Client: The target is DNA protection during starvation protein 2, a bacterial protein, possibly shown here as a single domain. The binder is a 121-residue nanobody. Residues are numbered sequentially along each chain as shown, not by an antibody scheme.
Target sequence: MKIDIGITDKQRKKVADGLSHFMADAYTLYMKTHNYHWNVTGPMFNSLHLMFEGQYNEQWIALDAIAERIRSLGFKAPGTYAQLAKLTSIAEDAEGMTPEAKEMIKQLVLGNEAVCRSARKVLKAADEAGDEPTADLLTQRLVIHEKNAWMLRSLLD
Starting binder sequence: QVQLVESGGGSVQAGGSLRLSCAASGYTSGILATAWFRQAPGKGDERVAVIYPFGGVTNYADSVKGRFTISQDNAKNTVYLQMNSLKPEDTALYYCASLSMGEDGSLDLNWGQGTQVTVSS

Computed backbone of the complex, before any changes:
Amino acid sequence: MKIDIGITDKQRKKVADGLSHFMADAYTLYMKTHNYHWNVTGPMFNSLHLMFEGQYNEQWIALDAIAERIRSLGFKAPGTYAQLAKLTSIAEDAEGMTPEAKEMIKQLVLGNEAVCRSARKVLKAADEAGDEPTADLLTQRLVIHEKNAWMLRSLLD
Amino acid sequence: QVQLVESGGGSVQAGGSLRLSCAASGYTSGILATAWFRQAPGKGDERVAVIYPFGGVTNYADSVKGRFTISQDNAKNTVYLQMNSLKPEDTALYYCASLSMGEDGSLDLNWGQGTQVTVSS
Repeated sequence: MKIDIGITDKQRKKVADGLSHFMADAYTLYMKTHNYHWNVTGPMFNSLHLMFEGQYNEQWIALDAIAERIRSLGFKAPGTYAQLAKLTSIAEDAEGMTPEAKEMIKQLVLGNEAVCRSARKVLKAADEAGDEPTADLLTQRLVIHEKNAWMLRSLLD
Repeated sequence: QVQLVESGGGSVQAGGSLRLSCAASGYTSGILATAWFRQAPGKGDERVAVIYPFGGVTNYADSVKGRFTISQDNAKNTVYLQMNSLKPEDTALYYCASLSMGEDGSLDLNWGQGTQVTVSS
């Protein structure tokens, strides 16, 4: 049964393609944040362990919302390591290299900012399509990721 | 800094309910997370529940899932732990901790004094 929600097939495809790139960036940030929660050491361990826990749990819940929006627009969501790796703009850490706590914080600032930039690219397509539900989702993500970037950056001063 | 005061502890029979409060004062605008911990006699500390005010994320220890609920009232700077279907093994000193970011960008954990919960059979 065809989707008939007042947005054309071409518009839905453009938004869904953008959301797929955004989801890959969000998923990569989630993996980095979770990895750092496991592996952080040093005098700030207790505080960072808890902070990273809050962030990766929130990001994990958000991935479902992003993927289901792609599905609601009528397209498959990317869900394999290979698909996500091809789509993401965020670099993973080198194999076997675990950064020190300060570098973890820097990498998460960069990751949150990359997700923000990716969200803004999709927001343009959503606005052009009149896709208010996608624009609302992306706006909510921007608030969260910009706050996370600010808090993480404050730890580096 | 942030000061935490727990209340609501006491004695209750198994199957009963209690509601604990963790009231925060001082520089509360920087609170990023609040958690409830418990220390039972002869055991180490266990994190029972955590709430992150931004984003609404909660997590629970397996031992209390479905029985305990953490919630918050941001207007009162208070976090609650609703404990239902209490068991004798829930007997412990319950205390809260708050992760906060100071005006200077420091990231601190602050601990309360605790409130005793005793569950009798």
How does the starting design sit?

Consultant: Everything here, from structures to binding effects, is a model's prediction and not a laboratory measurement. The modelled nanobody lies mostly against target helices. In CDR1, binder Leu32 meets target Met151 and Ala33 meets Leu50. In CDR2, Tyr52 hydrogen-bonds to the backbone of target Leu50 and Gly54, Phe54 rests on Val143, Ile144 and Lys147, and Val57 touches Asn57 and Glu58. In CDR3, Leu99, Met101, Leu107 and Leu109 cover a greasy stretch from Met44 to Met51 and on to Met151 and Leu155. Framework Arg47 forms a salt bridge with target Glu53.

Client: Take L32M/L107Y, one edit in CDR1 and one in CDR3. Does this mutant bind more tightly than the starting design?

Consultant: No, binding is predicted to be weaker, so the starting design remains the working design. Leu107 sits against target Met44, Ser47 and Leu155, and Leu32 against Met151. The model gives no dependable placement for the mutant, so its new contacts can't be read. Tyrosine's bulk and polar hydroxyl may suit the greasy site at 107 poorly, but the two edits aren't separated.

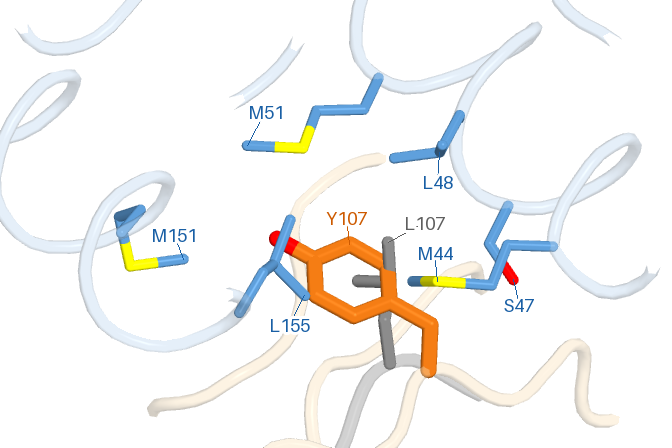
L107Y in close-up, with the old side chain in gray, the new one in orange, and target residues including Met44, Ser47 and Leu155 in blue. Dashes in these pictures mark polar contacts in a single prediction; the text goes by what most predictions agree on, which may be fewer bonds.

Client: Now L107I alone. Does it lose affinity for the target?

Consultant: Yes, affinity is predicted to drop, and the edit is not kept. This is a clean test of position 107. Isoleucine is as greasy as leucine and the same size, but branches differently, so the shape of the side chain probably matters beside Met44, Ser47 and Leu155. That is an inference, as the mutant's pose is uncertain.

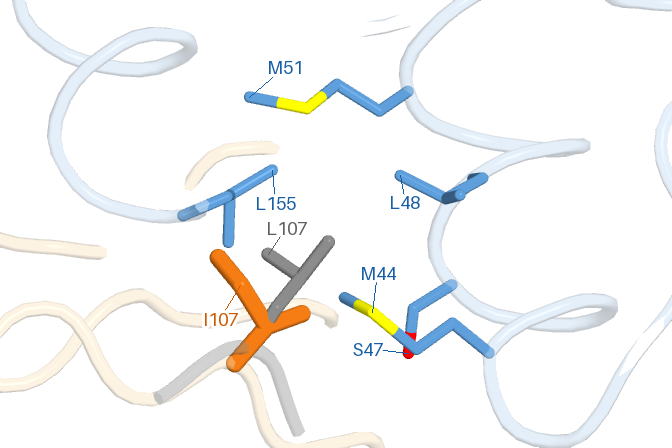
L107I in close-up, beside target residues including Met44, Ser47 and Leu155.

Client: Would G55L/D108L/L109F, with one edit in CDR2 and two in CDR3, leave the binder binding any differently?

Consultant: Yes, more weakly, according to the model, so none of the three is carried forward. In the working design, Gly55 only grazes target Glu58, Asp108 only grazes Ser47, and Leu109 rests on Asn46. All three replacements are large and greasy, which may fit badly where contact was light or polar. The mutant has no reliable pose, and the edits can't be told apart.

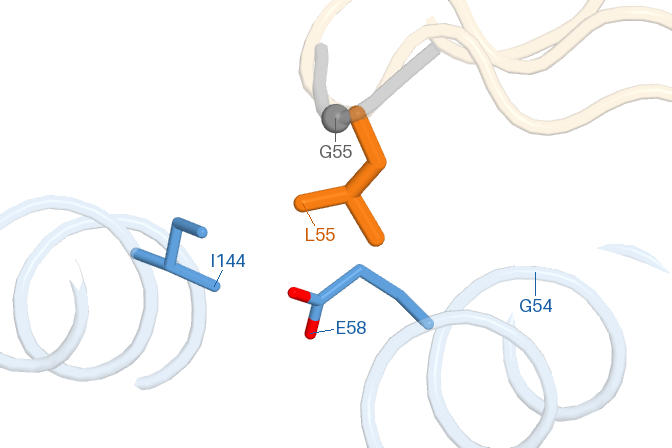
G55L, with the mutant laid onto the earlier design's pose, near target Gly54, Glu58 and Ile144.

Client: Does L109M, in CDR3, make the association less stable?

Consultant: No, predicted stability is about the same, and the working design stays as it is. Leu109 touches target Asn46, whereas Met109 reaches Leu50 instead. Both side chains are greasy and similar in size, which probably explains why one can stand in for the other.

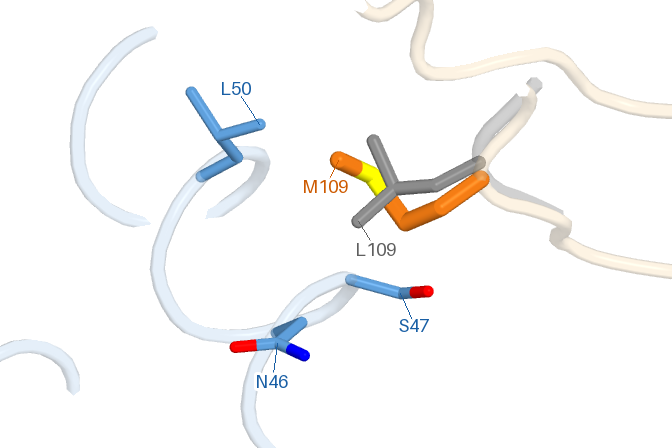
L109M in close-up, beside target Asn46, Ser47 and Leu50.

Client: Classify L32H/L109H as affinity-enhancing, affinity-reducing or neutral.

Consultant: Affinity-reducing, by prediction, and neither edit is kept. Leu32 loses its place against target Met151, and Leu109 its place on Asn46, with no trustworthy contacts modelled in return. Histidine is more polar than leucine, a likely handicap at a greasy contact such as Met151, though the pair doesn't show which edit costs more.

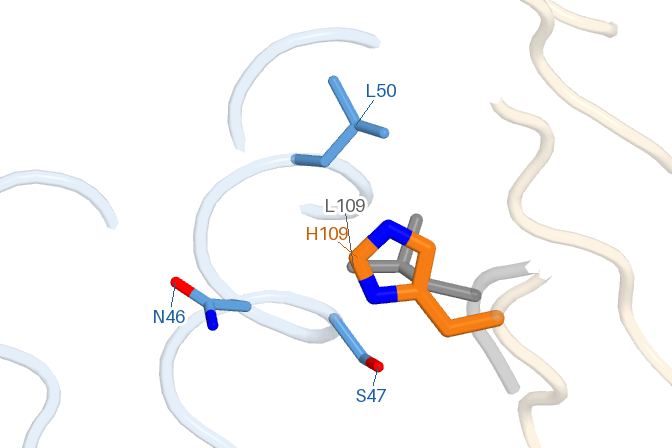
L109H, with the mutant laid onto the earlier design's pose, beside target Asn46, Ser47 and Leu50.

Client: Evaluate L32A, a single edit in CDR1, against the working design.

Consultant: It probably underperforms the working design, which stands. Only position 32 changes here. Alanine is greasy but much smaller than leucine, so it likely fills less of the space beside target Met151. The model doesn't place the mutant firmly enough to confirm that.

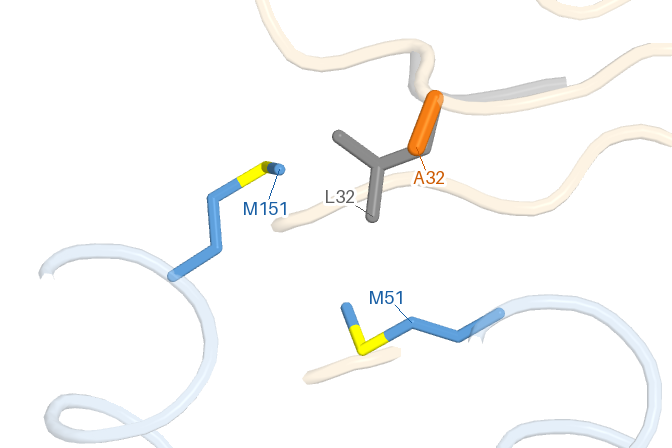
L32A in close-up, near target Met51 and Met151.

Client: Next, M101F/S106K, both in CDR3. Does this mutant bind more tightly?

Consultant: Yes, and the predicted gain is large; both edits enter the working design. Met101 touches target Met151 and Leu155, while Phe101 covers Trp150, Met151 and Ser154. Ser106 has no steady contact, and Lys106 merely grazes Leu155. The broad aromatic ring at 101 is the likelier contributor, although the edits aren't tested apart. The gain comes despite lost contacts elsewhere: Ala33 with Leu50, and Phe54 with Ile144 and Lys147.

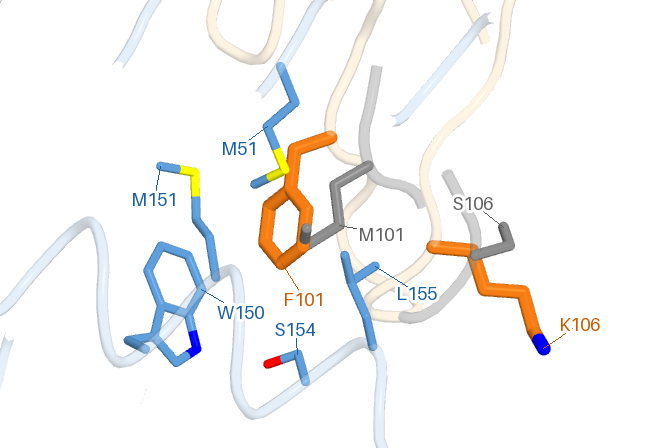
M101F and S106K in close-up, near target Trp150, Met151, Ser154 and Leu155.

Client: Does L32F/F101L/L109W, spread over CDR1 and CDR3, lose affinity?

Consultant: Yes, a great deal by prediction, and the working design is unchanged. Three greasy contacts are disturbed at once: Leu32 on target Met151, Phe101 on Trp150, Met151 and Ser154, and Leu109 on Asn46. All the new side chains are greasy too, so size and shape are the likelier problem. With no settled pose, the blame can't be divided.

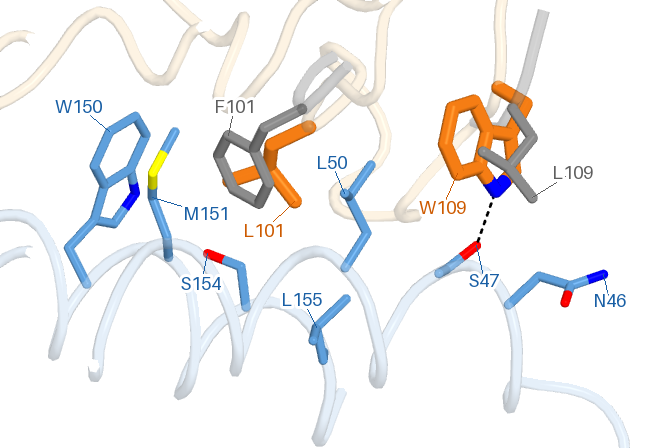
F101L and L109W in close-up, near target residues including Asn46, Leu50, Trp150 and Met151.

Client: Would V57I/F101M/D108K, one edit in CDR2 and two in CDR3, leave the binder binding any differently?

Consultant: Yes, far more weakly in the model's estimate, so nothing is carried forward. Ile57 actually gains contacts, reaching target Glu58 and Ile61 as well as Asn57. Met101 gives up the aromatic contact with Trp150 and Ser154, keeping Met151 and regaining Leu155. That loss may matter, but Lys108, which like Asp108 has no steady contact, also reverses a charge, so the cause stays open.

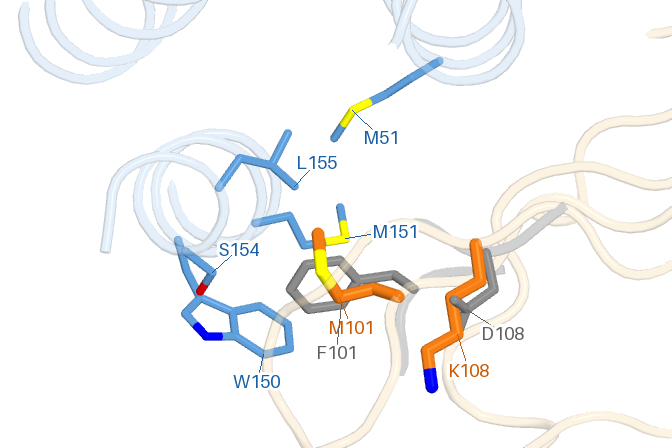
F101M and D108K in close-up, near target Trp150, Met151, Ser154 and Leu155.

Client: Does Y52W/F54D/V57I, all in CDR2, make the association less stable?

Consultant: No, it is predicted to become more stable, and all three edits join the working design. Trp52 packs on target Leu50 as well as Glu53 and Gly54, and hydrogen-bonds to the backbone of Leu50. Phe54 had no steady contact by this stage, while Asp54 forms a salt bridge with Lys147. Ile57 again reaches Asn57, Glu58 and Ile61. Added greasy surface and a matched charge probably both help, but their shares are unknown.

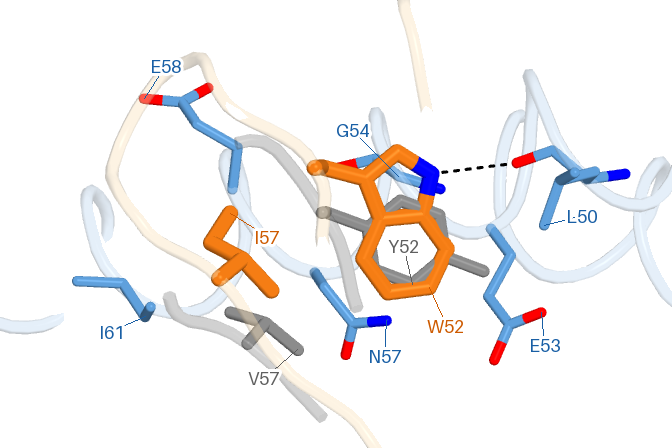
Y52W and V57I in close-up, near target Leu50, Glu53, Asn57, Glu58 and Ile61.

Client: Classify L109M on this newer background.

Consultant: Neutral, by prediction, so Leu109 stays. Met109 keeps target Asn46 and adds Ser47 and Leu50, yet the extra contacts bring no clear predicted gain. As before, the two greasy side chains appear interchangeable.

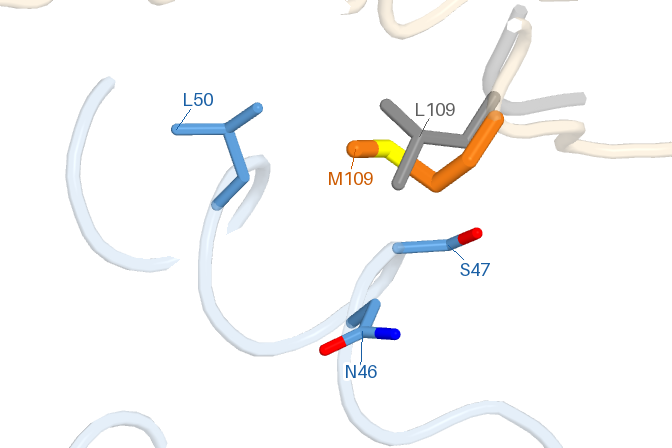
L109M on the newer background, beside target Asn46, Ser47 and Leu50.

Client: Evaluate G55T alone, in CDR2.

Consultant: It probably underperforms the working design by a wide margin, and is not kept. Gly55 has no steady target contact to lose, and the mutant's own placement is uncertain. The contacts therefore don't explain the size of the drop.

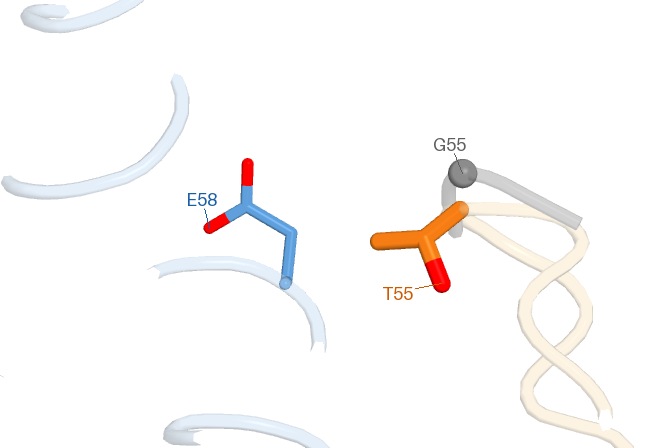
G55T, with the mutant laid onto the earlier design's pose, near target Glu58.

Client: Does N59R/L99S, pairing CDR2 with CDR3, bind more tightly?

Consultant: No, binding is predicted to be far weaker, and both edits are dropped. Asn59 hydrogen-bonds to target Glu53; Arg59 makes a salt bridge there and a hydrogen bond to Asn57. Leu99 packs on Ser47, Leu50 and Met51, but Ser99 only brushes the first two. Losing that greasy contact to a small, polar side chain is the likelier cost, though the edits came together.

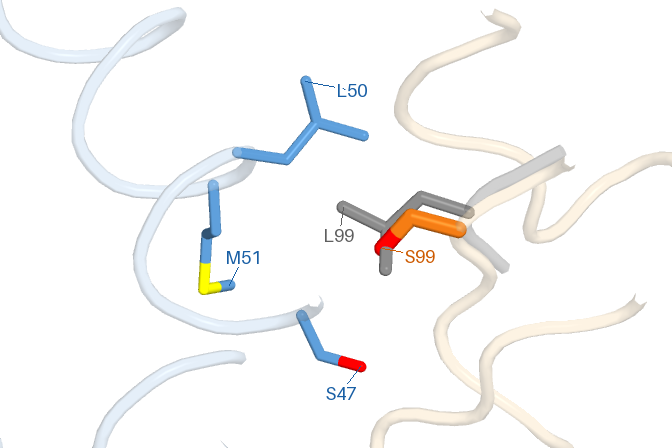
L99S in close-up, beside target Ser47, Leu50 and Met51.

Client: Does G55T/S100V/L109M, one edit in CDR2 and two in CDR3, lose affinity?

Consultant: No, it is predicted to gain affinity, and all three edits are carried forward. Thr55 now rests on target Glu58, and Met109 covers Asn46, Ser47 and Leu50. Neither Ser100 nor Val100 has a steady target contact. Since G55T alone looks harmful and L109M alone neutral, the benefit seems to depend on the combination, and the contacts don't show how.

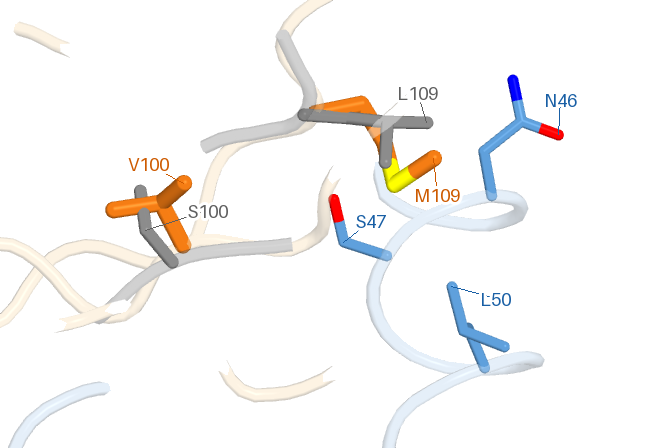
S100V and L109M in close-up, near target Asn46, Ser47 and Leu50.

Client: Would I57L/L99M/M109F leave the binder binding any differently?

Consultant: Yes, more weakly, the model suggests, so the working design holds. Leu57 and Met99 keep the same target partners as the residues they replace. Phe109 loses Ser47 while keeping Asn46 and Leu50, and both Ala33 and Trp52 lose Leu50. The bulkier ring at 109 may disturb the packing around Leu50, but three edits at once leave that unproven.

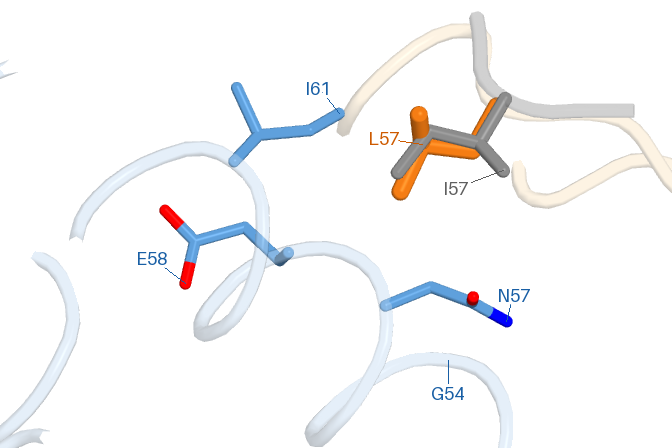
I57L in close-up, near target Gly54, Asn57, Glu58 and Ile61.

Client: Does G105P, in CDR3, make the association less stable?

Consultant: No, it is predicted to become more stable, and Pro105 enters the working design. Gly105 just grazes target Ser154 and Leu155, and Pro105 has no steady contact at all. Nearby, Leu107 picks up Met44. Proline is stiffer than glycine and may steady the loop, but the contacts alone explain little.

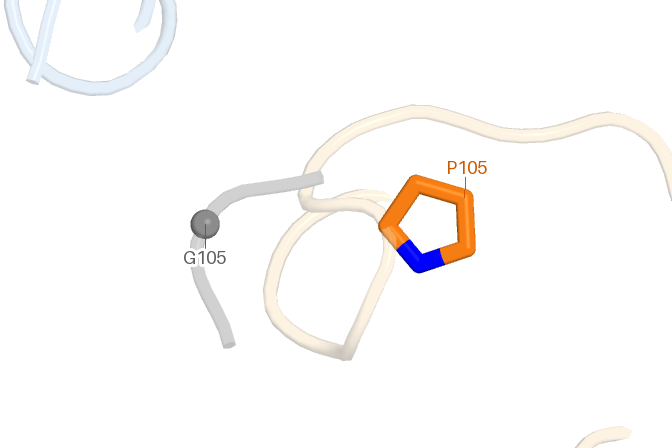
G105P, with the old binder laid onto the new pose and no target residue close enough to be drawn.

Client: Which design is the overall best, and how does it compare with the start?

Consultant: The best is the working design that now includes G105P, predicted to bind far better than the start, with a confidently modelled interface.
Final binder sequence: QVQLVESGGGSVQAGGSLRLSCAASGYTSGILATAWFRQAPGKGDERVAVIWPDTGITNYADSVKGRFTISQDNAKNTVYLQMNSLKPEDTALYYCASLVFGEDPKLDMNWGQGTQVTVSS

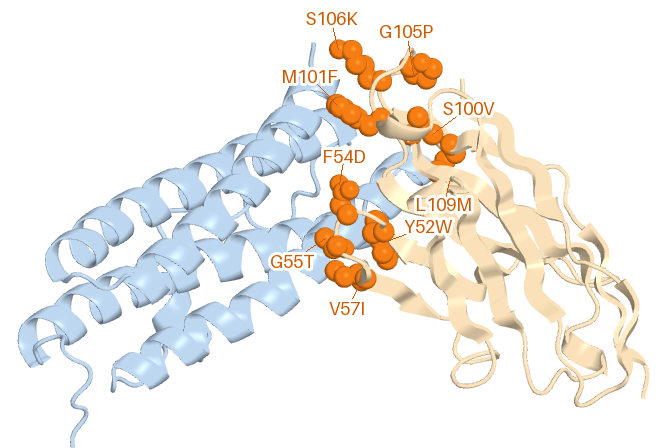
The whole final complex, with the target in pale blue, the binder in pale orange, and side chains that differ from the start as orange spheres.

Client: What does this target want from a binder?

Consultant: The predictions favor a greasy core with charged and polar contacts around it. Leucine suits position 32, against target Met151: alanine alone is worse, and methionine, histidine and phenylalanine appear only in weaker combinations. Leucine also suits 107, near Met44, Ser47, Met51 and Leu155, where even isoleucine alone costs affinity. Position 99 seems to need a greasy side chain against Ser47, Leu50 and Met51, with leucine the safest choice.

At 101, phenylalanine against Trp150, Met151 and Ser154 is favored, though never tested alone. Position 109 accepts leucine or methionine; histidine, phenylalanine and tryptophan occur only in losing mutants.

In CDR2, Trp52 on Leu50, Asp54 paired with Lys147, and Ile57 beside Asn57, Glu58 and Ile61 work as a set. Arg47 and Asn59 both engage Glu53 and are worth keeping. Thr55 is favored only alongside Val100 and Met109, so it shouldn't be transferred by itself. Pro105 helps without touching the target steadily.

What to avoid is shrinking or reshaping the leucines at 32 and 107, and, more tentatively, putting polar side chains into the greasy core or bulky rings at 109.